Substitutions in a minibinder against a short-chain dehydrogenase

The target is a short-chain dehydrogenase from a Gammaproteobacteria bacterium. Its site comprises a beta strand, neighbouring helices and the start of the chain.

Target sequence: MQVKDKRVVVTGAASGIGKALSVAFHNAGAQSVVAVDMNIDGAEETAKDVNGIAVEANVGQEPDIIRVIEKANELSGGIDIFCSNAGIGGVPGFLNVKNEDWQNIWEVNVLSHIFAARNVLPQMLDRGEGYLMSTASAAGLLTQMAPQDIQ

Starting binder, 63 residues: DYQFIEIIAVKGNDVYVAFLEVEEQPAMPDLYEKDGKNYVVVQLVDEDGNVLDEVTVELTKQN

Here is the predicted structure of the unmutated complex.
């Protein structure tokens, strides 16, 4: 599947890899790019750069992922490529990190990919075509296992 | 730094998976068939969308 004329969703799109992916998909001729982030101002900046649409979402919350998919379907008629790219780093000060902070990291860095898969794959299976790409930083995966923020 | 990329590709009634480890940078998929096998080409790009490199990974059928 070539990117040209495809309908693309990118999570974590406000900065970093997600912003660069959004630009790359646009430059490759994607029909539409939906830029998804909790940082709506950053997502809107990316969307302007790619003549796309911004959607505010916390990917660690499945209802937010469902809403993203519904919005993309309304705007573009479907999703050909879903890039599940959002991630957050560890919280500074290991001894001050609360369990809800670890829970949030797990939800965003791990569960978000499951939420994307189970909510976008049905339409791709019905259509017989689609890509789901999930990315995770090796450093981000080790945050819970390595106390790199102990101070 | 490295990142892990999992690609789930739907083609007809079939589901394929590829998994790769690359340096942390933007990566854009493209699917093609060669010699009766399915591949994904992952294009590694800069922040302007220019292709810097390519990695080809065989897709494994899951169903």
């Amino acid at each position: 599947m070539q990117v040209k004329d495809k309908r693309v969703v990118v999570t974590g799109a406000a900065s970093g890899i997600g912003k660069a992916l959004s630009v790359a998909f646009h430059n490759a001729g994607a029909q539409s790019v939906v830029a998804v982030d909790m940082n709506i101002d950053g997502a809107e900046e990316t969307a302007k750069d790619v003549n796309g649409i911004a959607v505010e979402a916390n990917v660690g919350q499945e209802p937010d992922i469902i809403r993203v998919i519904e919005k993309a379907n309304e705007l573009s008629g479907g999703i050909d490529i879903f890039c599940s790219n959002a991630g957050i780093g560890g919280v500074p000060g290991f001894l001050n990190v609360k369990n809800e902070d670890w829970q949030n990291i797990w939800e965003v860095n791990v569960l978000s990919h499951i939420f994307a898969a189970r909510n976008v794959l049905p339409q791709m299976l019905d259509r017989g075509e689609g890509y789901l790409m999930s990315t995770a930083s090796a450093a981000g995966l080790l945050t819970q296992m390595a106390p790199q923020d102990i101070q | 730094d490295y990142q892990f990329i999992e690609i789930i590709a739907v083609k007809g009634n079939d589901v394929y998976v590829a998994f790769l480890e690359v340096e942390e940078q933007p990566a854009m998929p493209d699917l093609y068939e060669k010699d009766g096998k399915n591949y994904v080409v992952v294009q590694l790009v800069d922040e302007d969308g220019n292709v810097l490199d390519e990695v080809t990974v065989e897709l494994t059928k899951q169903n």

The binder's first strand pairs with the target backbone between Gly130 and Ala136, while binder residues 26 to 29 rest on the target helix around Ala24. Every structure here, and every gain, loss or neutral effect, is a computational estimate and not a measurement. Each mutant is compared with the parent, the best design so far. Substituted residues always belong to the binder.

1. Q: Ala9 rests on target Tyr131, Gly12 bonds to the backbone of target Gly128, and Met28 lies against target Val3, Ala24, Phe25 and Ala28. Do Ala9Lys, Gly12Asp and Met28Pro push predicted affinity up or down? A: Far down. Lys9 leaves Tyr131 and Pro28 misses Val3 and Ala28, so lost packing may be responsible.

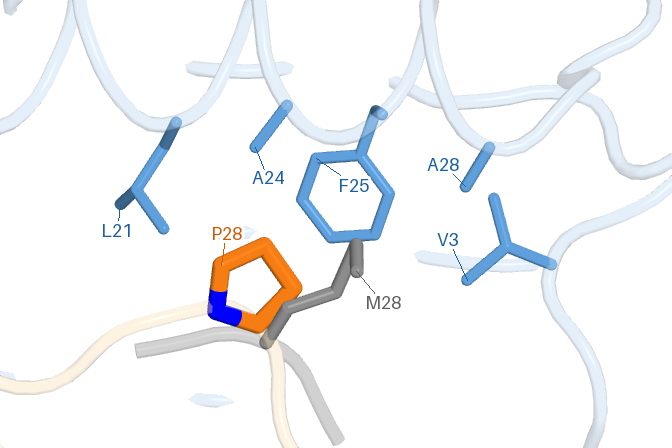
Met28Pro near target Val3, Ala24 and Phe25, with the old side chain gray, the new one orange and target residues blue. Here and below, any dashes link polar atoms that lie close in one sampled model; the description keeps to bonds found in a majority of the models.

2. Q: Gln3 grazes target Thr135, Val15 grazes target Leu125, and Ala9 meets target Tyr131. Does the Gln3Asn, Ala9Gly, Val15Trp mutant lose predicted affinity? A: Yes. Trp15 adds no packing, and Gly9 hardly reaches Tyr131. Glycine may also loosen the strand.

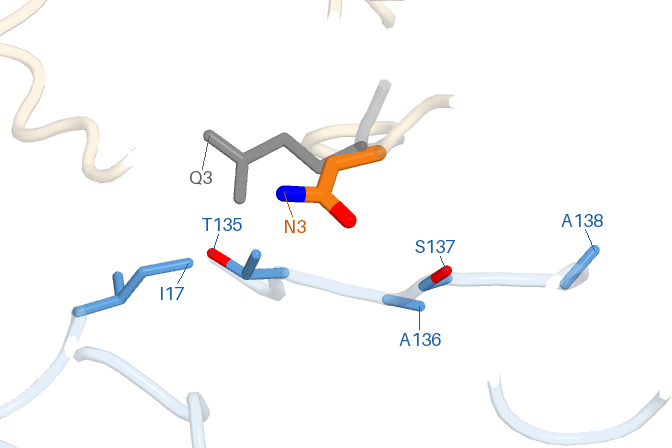
Gln3Asn near target Ile17, Thr135 and Ser137.

3. Q: Ile8 contacts target Leu121 and Leu132, Val10 nestles against target Met124 and Leu125, and Asp30 skims target Met1 and Gln2. Can you tell me whether Ile8Val, Val10Tyr and Asp30Ile improve or worsen modelled binding? A: They worsen it. Val8 gives up its packing, and Tyr10 takes over those leucines while abandoning Met124 and Leu125. The ring may be too large for valine's niche.

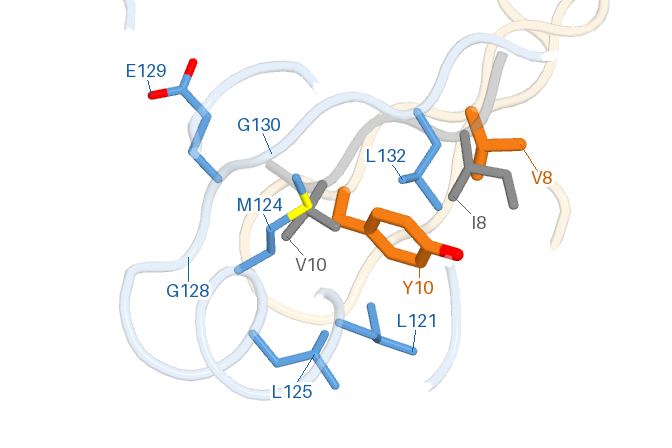
Val10Tyr and Ile8Val near target Leu121, Met124, Leu125 and Leu132.

4. Q: Gly12 bonds to target Gly128, Ala27 brushes target Leu21 and Met133, and Met28 spans target Val3 to Ala28. Should Gly12Gln, Ala27Ile and Met28Val go into affinity maturation? A: No; they are predicted to undermine binding. Val28 keeps only Ala24, probably for lack of reach, and Ile27 replaces binder Ile7 on Met133.

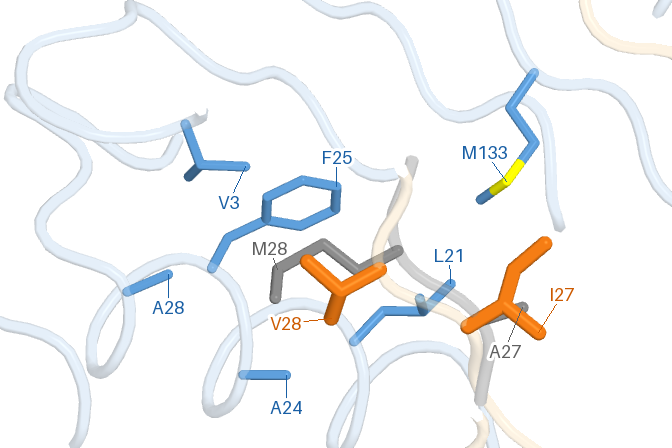
Met28Val and Ala27Ile near target Ala24, Phe25 and Met133.

5. Q: Gln25 and Ala27 lightly touch target Ile17 and Leu21, respectively, and Met28 covers target Phe25. Is the Gln25Met, Ala27Pro, Met28Asp mutant expected to keep, gain or lose binding? A: Likely to lose a great deal. No reliable complex emerges. A charge on hydrophobic surface and a proline in a strand are both plausible causes.

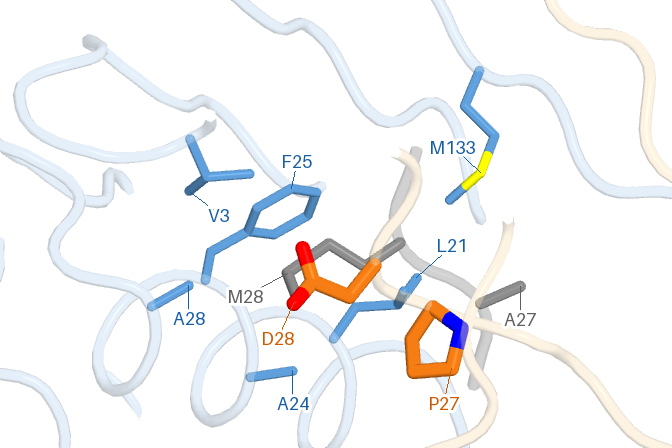
Met28Asp and Ala27Pro with target Leu21, Ala24 and Phe25.

6. Q: Val10 sits against target Met124 and Leu125, while Val40 has no lasting target contact. In your opinion, do Val10Met and Val40Lys raise or lower predicted affinity? A: They lower it sharply, leaving the binder's placement uncertain. Methionine may overfill the niche, or Lys40 may disturb the binder's fold.

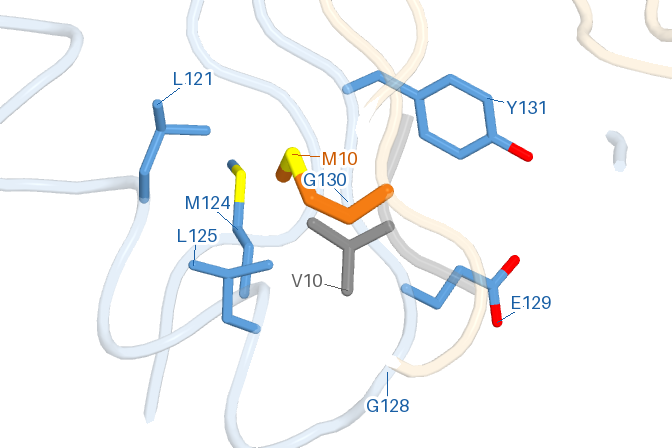
Val10Met with target Met124, Leu125 and Gly130.

7. Q: Glu6 pairs with the backbone of target Ser134, Ala27 grazes target Met133, and Glu47 grazes target Ala20. Does combining Glu6Gln, Ala27Ile and Glu47Met cost predicted affinity? A: Yes. Gln6 keeps the pairing and Met47 reaches target Gly16 and Ile17, but Ile27 again supplants binder Ile7 on Met133, suggesting crowding.

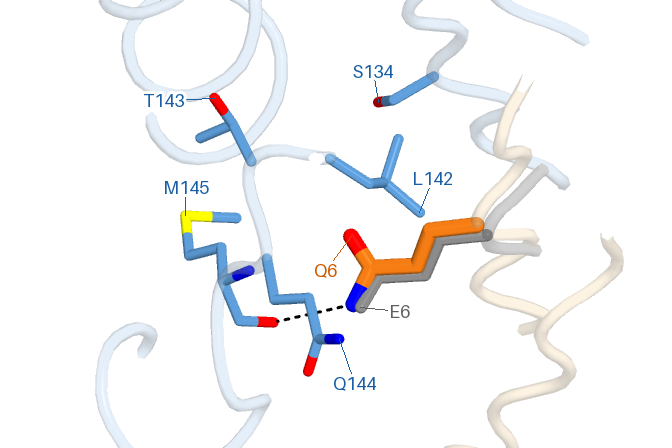
Glu6Gln near target Ser134, Thr143 and Gln144.

8. Q: Ile5 lies on target Met133 and Thr135, and Asp30 skims target Met1 and Gln2. Do Ile5His and Asp30Lys improve or worsen modelled binding? A: They improve it greatly, and this mutant becomes the parent. His5 both packs against Thr135 and hydrogen-bonds to it, while Lys30 settles on Gln2. A polar partner plausibly suits threonine's hydroxyl, though either substitution could supply the gain.

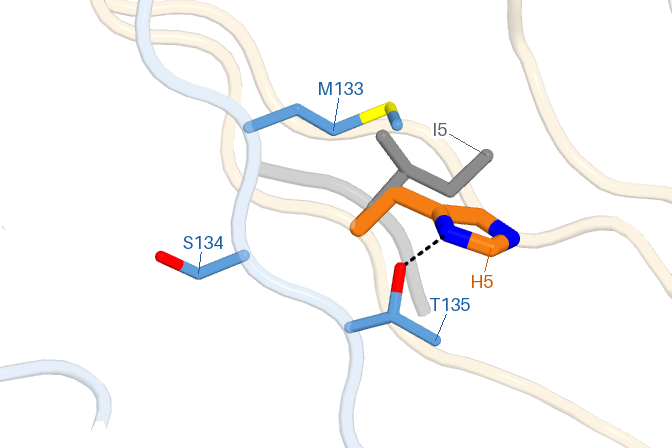
Ile5His beside target Met133, Ser134 and Thr135.

9. Q: Phe4 pairs with target Ala136 and Ile7 contacts target Tyr131. Gln25 bonds to target Thr135 and lies against target Ile17, Leu21 and Met133. Should Phe4Ser, Ile7Val and Gln25Asp be taken forward? A: No; predicted binding falls steeply. Ser4 and Val7 preserve those contacts, but Asp25 retains only Ile17. It is probably too short, and its charge ill suited to hydrophobic neighbours.

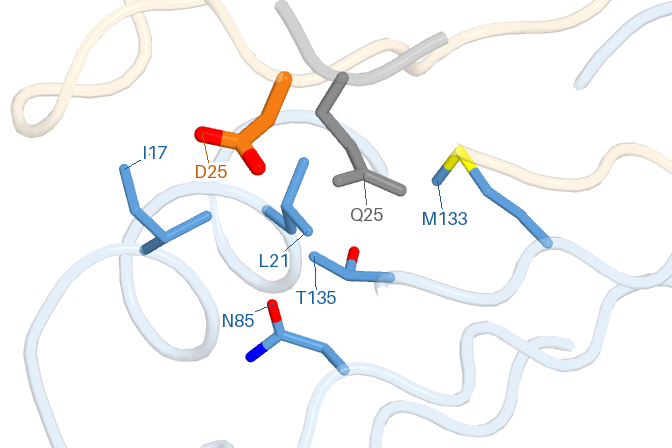
Gln25Asp near target Ile17, Leu21, Met133 and Thr135.

10. Q: Gln3 contacts target Thr135, Ile8 packs and pairs with target Leu132, and Asp48 brushes target Ala20. Would you expect the Gln3Ser, Ile8Glu, Asp48Asn mutant to keep, gain or lose binding? A: A large loss is predicted, with no dependable binding arrangement. Placing a carboxylate against leucine is one likely problem.

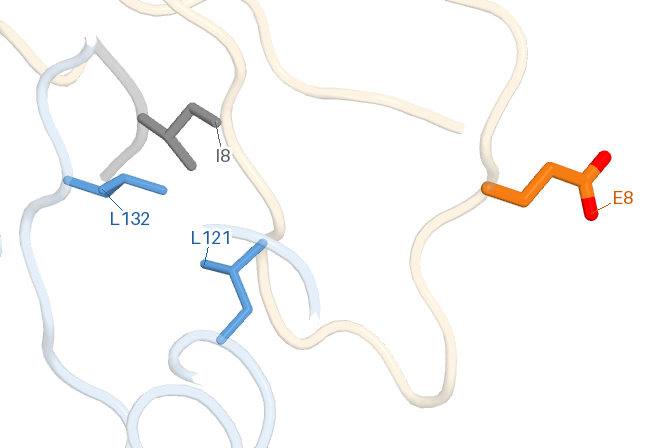
Ile8Glu, laid onto the parent's bound position, near target Leu121 and Leu132.

11. Q: Glu6 pairs with target Ser134, and Lys11 only grazes target Gly128. Do Glu6Thr and Lys11Asp push predicted affinity up or down? A: Down. Both positions keep their contacts, and the shifts elsewhere offer no clear explanation.

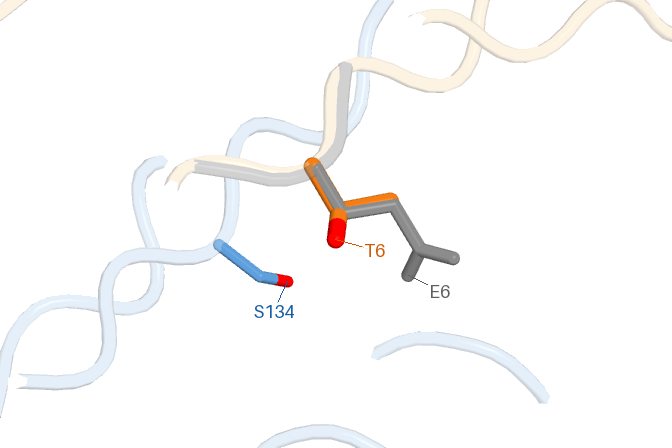
Glu6Thr beside target Ser134.

12. Q: Met28 covers target Val3, Ala24 and Phe25, and Leu31 packs and pairs with target Met1. Does the Met28Asn, Leu31Ser mutant lose predicted affinity? A: No, it is roughly preserved, and the parent stays. Asn28 keeps Val3 and bonds to the Ala24 backbone, while Ser31 bonds to target Tyr131. These hydrogen bonds may offset lost packing.

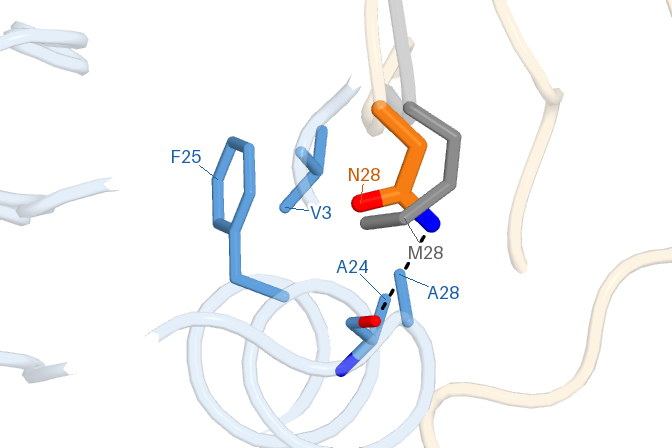
Met28Asn near target Val3, Ala24 and Phe25.

13. Q: Tyr2 skims target Ser137, Gln3 contacts target Thr135, and Asn13 skims target Leu125. Can you tell me whether Tyr2Ile, Gln3Tyr and Asn13Lys improve or worsen modelled binding? A: They improve it, giving a new parent. Tyr3 spreads across target Ile17, Thr135 and Ser137, while Ile2 and Lys13 make little or no contact. The broad ring may help, but its contribution is not isolated.

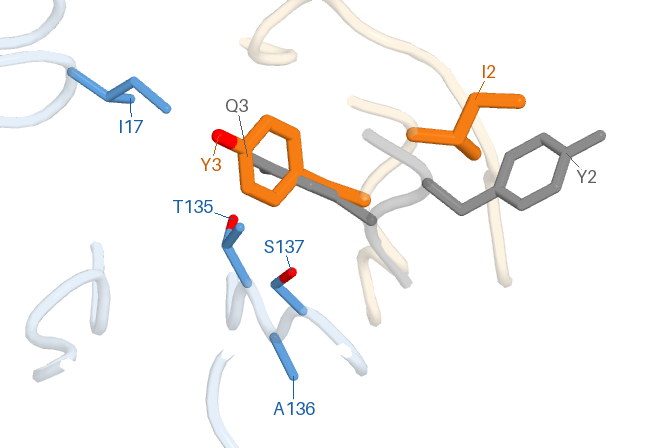
Gln3Tyr and Tyr2Ile near target Ile17, Thr135 and Ser137.

14. Q: Ile7 rests on target Met133, Ala9 rests on target Tyr131, and the Leu31 backbone bonds to that tyrosine. Should Ile7Val, Ala9Lys and Leu31Ile go into affinity maturation? A: No; predicted binding suffers badly, and the complex cannot be placed with confidence. Ala9Lys and Ile7Val each appeared in an earlier large loss, so both are suspects.

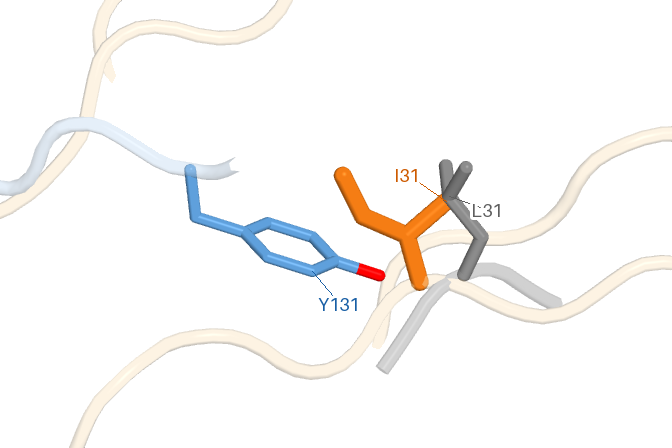
Leu31Ile, laid onto the parent's bound position, beside target Tyr131.

15. Q: Ala9 meets target Tyr131, and Ala27 meets target Phe25. Is the Ala9Val, Ala27Val mutant expected to keep, gain or lose binding? A: Likely to lose it in part. Val9 holds Tyr131, but Val27 shifts to target Met133 and binder Gln25 loses its bond to target Thr135. Position 27 again seems short of room.

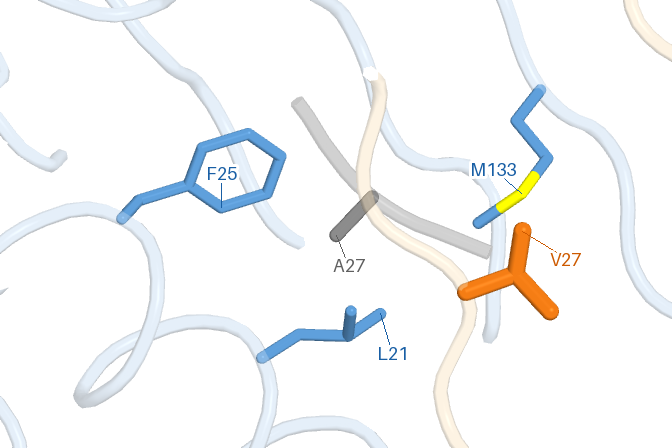
Ala27Val near target Leu21, Phe25 and Met133.

16. Q: Ala9 touches target Tyr131, and Val15 touches target Leu125. Which way do Ala9Leu and Val15Ile push predicted affinity? A: Neither direction, it seems, so the parent stays. Both keep their partners, suggesting room for these larger hydrophobic groups.

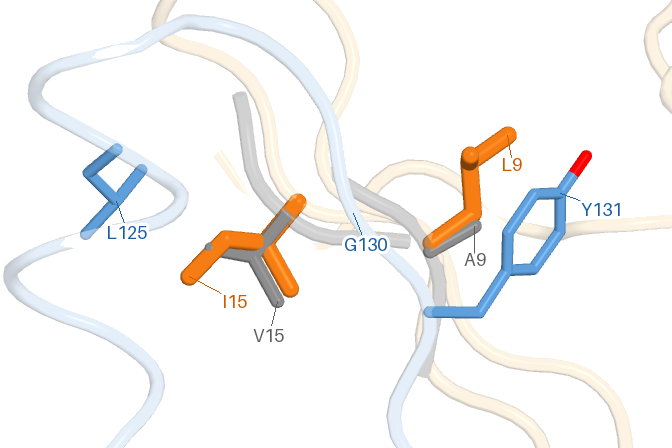
Ala9Leu and Val15Ile near target Leu125 and Tyr131.

17. Q: Tyr3 spans target Ile17, Thr135 and Ser137, His5 bonds to Thr135, and Asp48 brushes target Ala20. Does the Tyr3Asp, His5Asn, Asp48Phe mutant lose predicted affinity? A: No, it is about the same, and the parent stays. Asp3 lets go of Ile17, Asn5 keeps the hydrogen bond, and Phe48 remains peripheral. That bond may matter more than either ring.

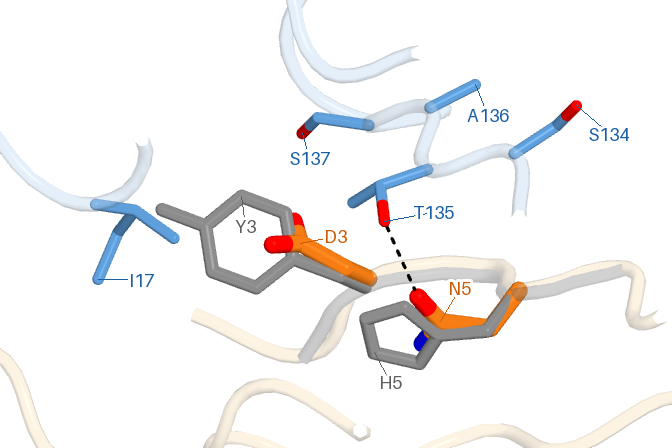
Tyr3Asp and His5Asn near target Ile17, Thr135 and Ser137.

18. Q: Phe4 and Gly12 make backbone bonds to target Ala136 and Gly128, respectively. Do Phe4Ile and Gly12Pro improve or worsen modelled binding? A: They worsen it greatly. Ile4 stays paired, but Pro12 loses its bond, perhaps because proline lacks an amide hydrogen and restricts the turn.

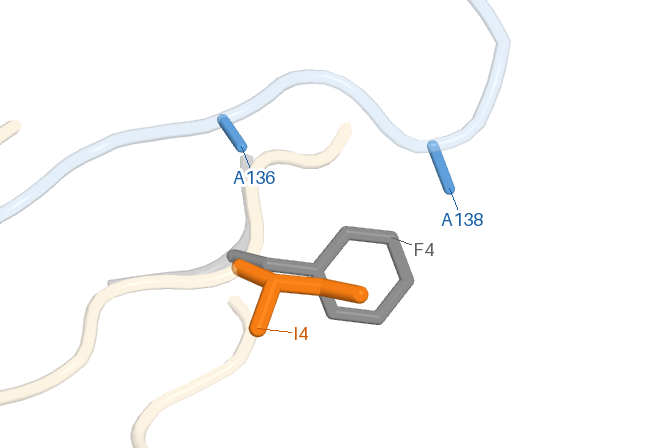
Phe4Ile near target Ala136 and Ala138.

The best design is mutant 13, which carries Tyr2Ile, Gln3Tyr, Ile5His, Asn13Lys and Asp30Lys. It is predicted to bind far better than the starting design, with a confidently modelled interface.

Final sequence: DIYFHEIIAVKGKDVYVAFLEVEEQPAMPKLYEKDGKNYVVVQLVDEDGNVLDEVTVELTKQN

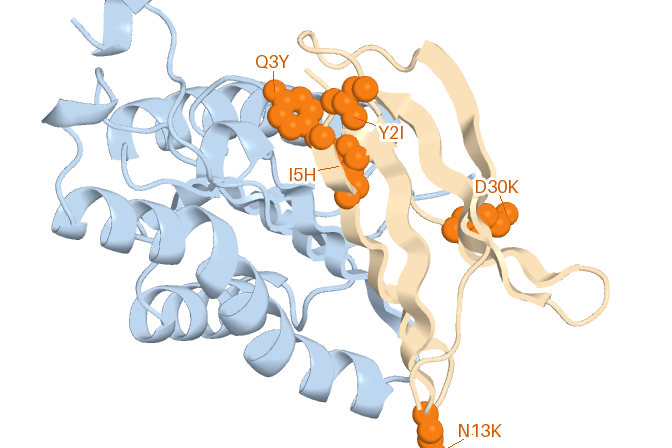
The final complex, with the target pale blue, the binder pale orange and side chains that differ from the start as orange spheres.

The predictions favor backbone pairing through binder positions 4, 6, 8, 10 and 12, with Ile8 on target Leu132, compact Val10 against target Met124 and Leu125, and glycine at 12. Around target Thr135, they favor hydrogen-bonding side chains: histidine or asparagine at binder position 5, and Gln25. Tyr3 adds coverage but appears replaceable. Binder Ile7, Ala9 (or leucine), a small Ala27, Met28 and Pro29 cover the hydrophobic surface of target Phe25, Tyr131 and Met133, although Asn28 is tolerated alongside Ser31.

Since every mutant combines substitutions, the warnings are inferences. The predictions argue against charge at binder positions 8, 9, 25 and 28, larger side chains at 10 and 27, and proline at 12, 27 or 28.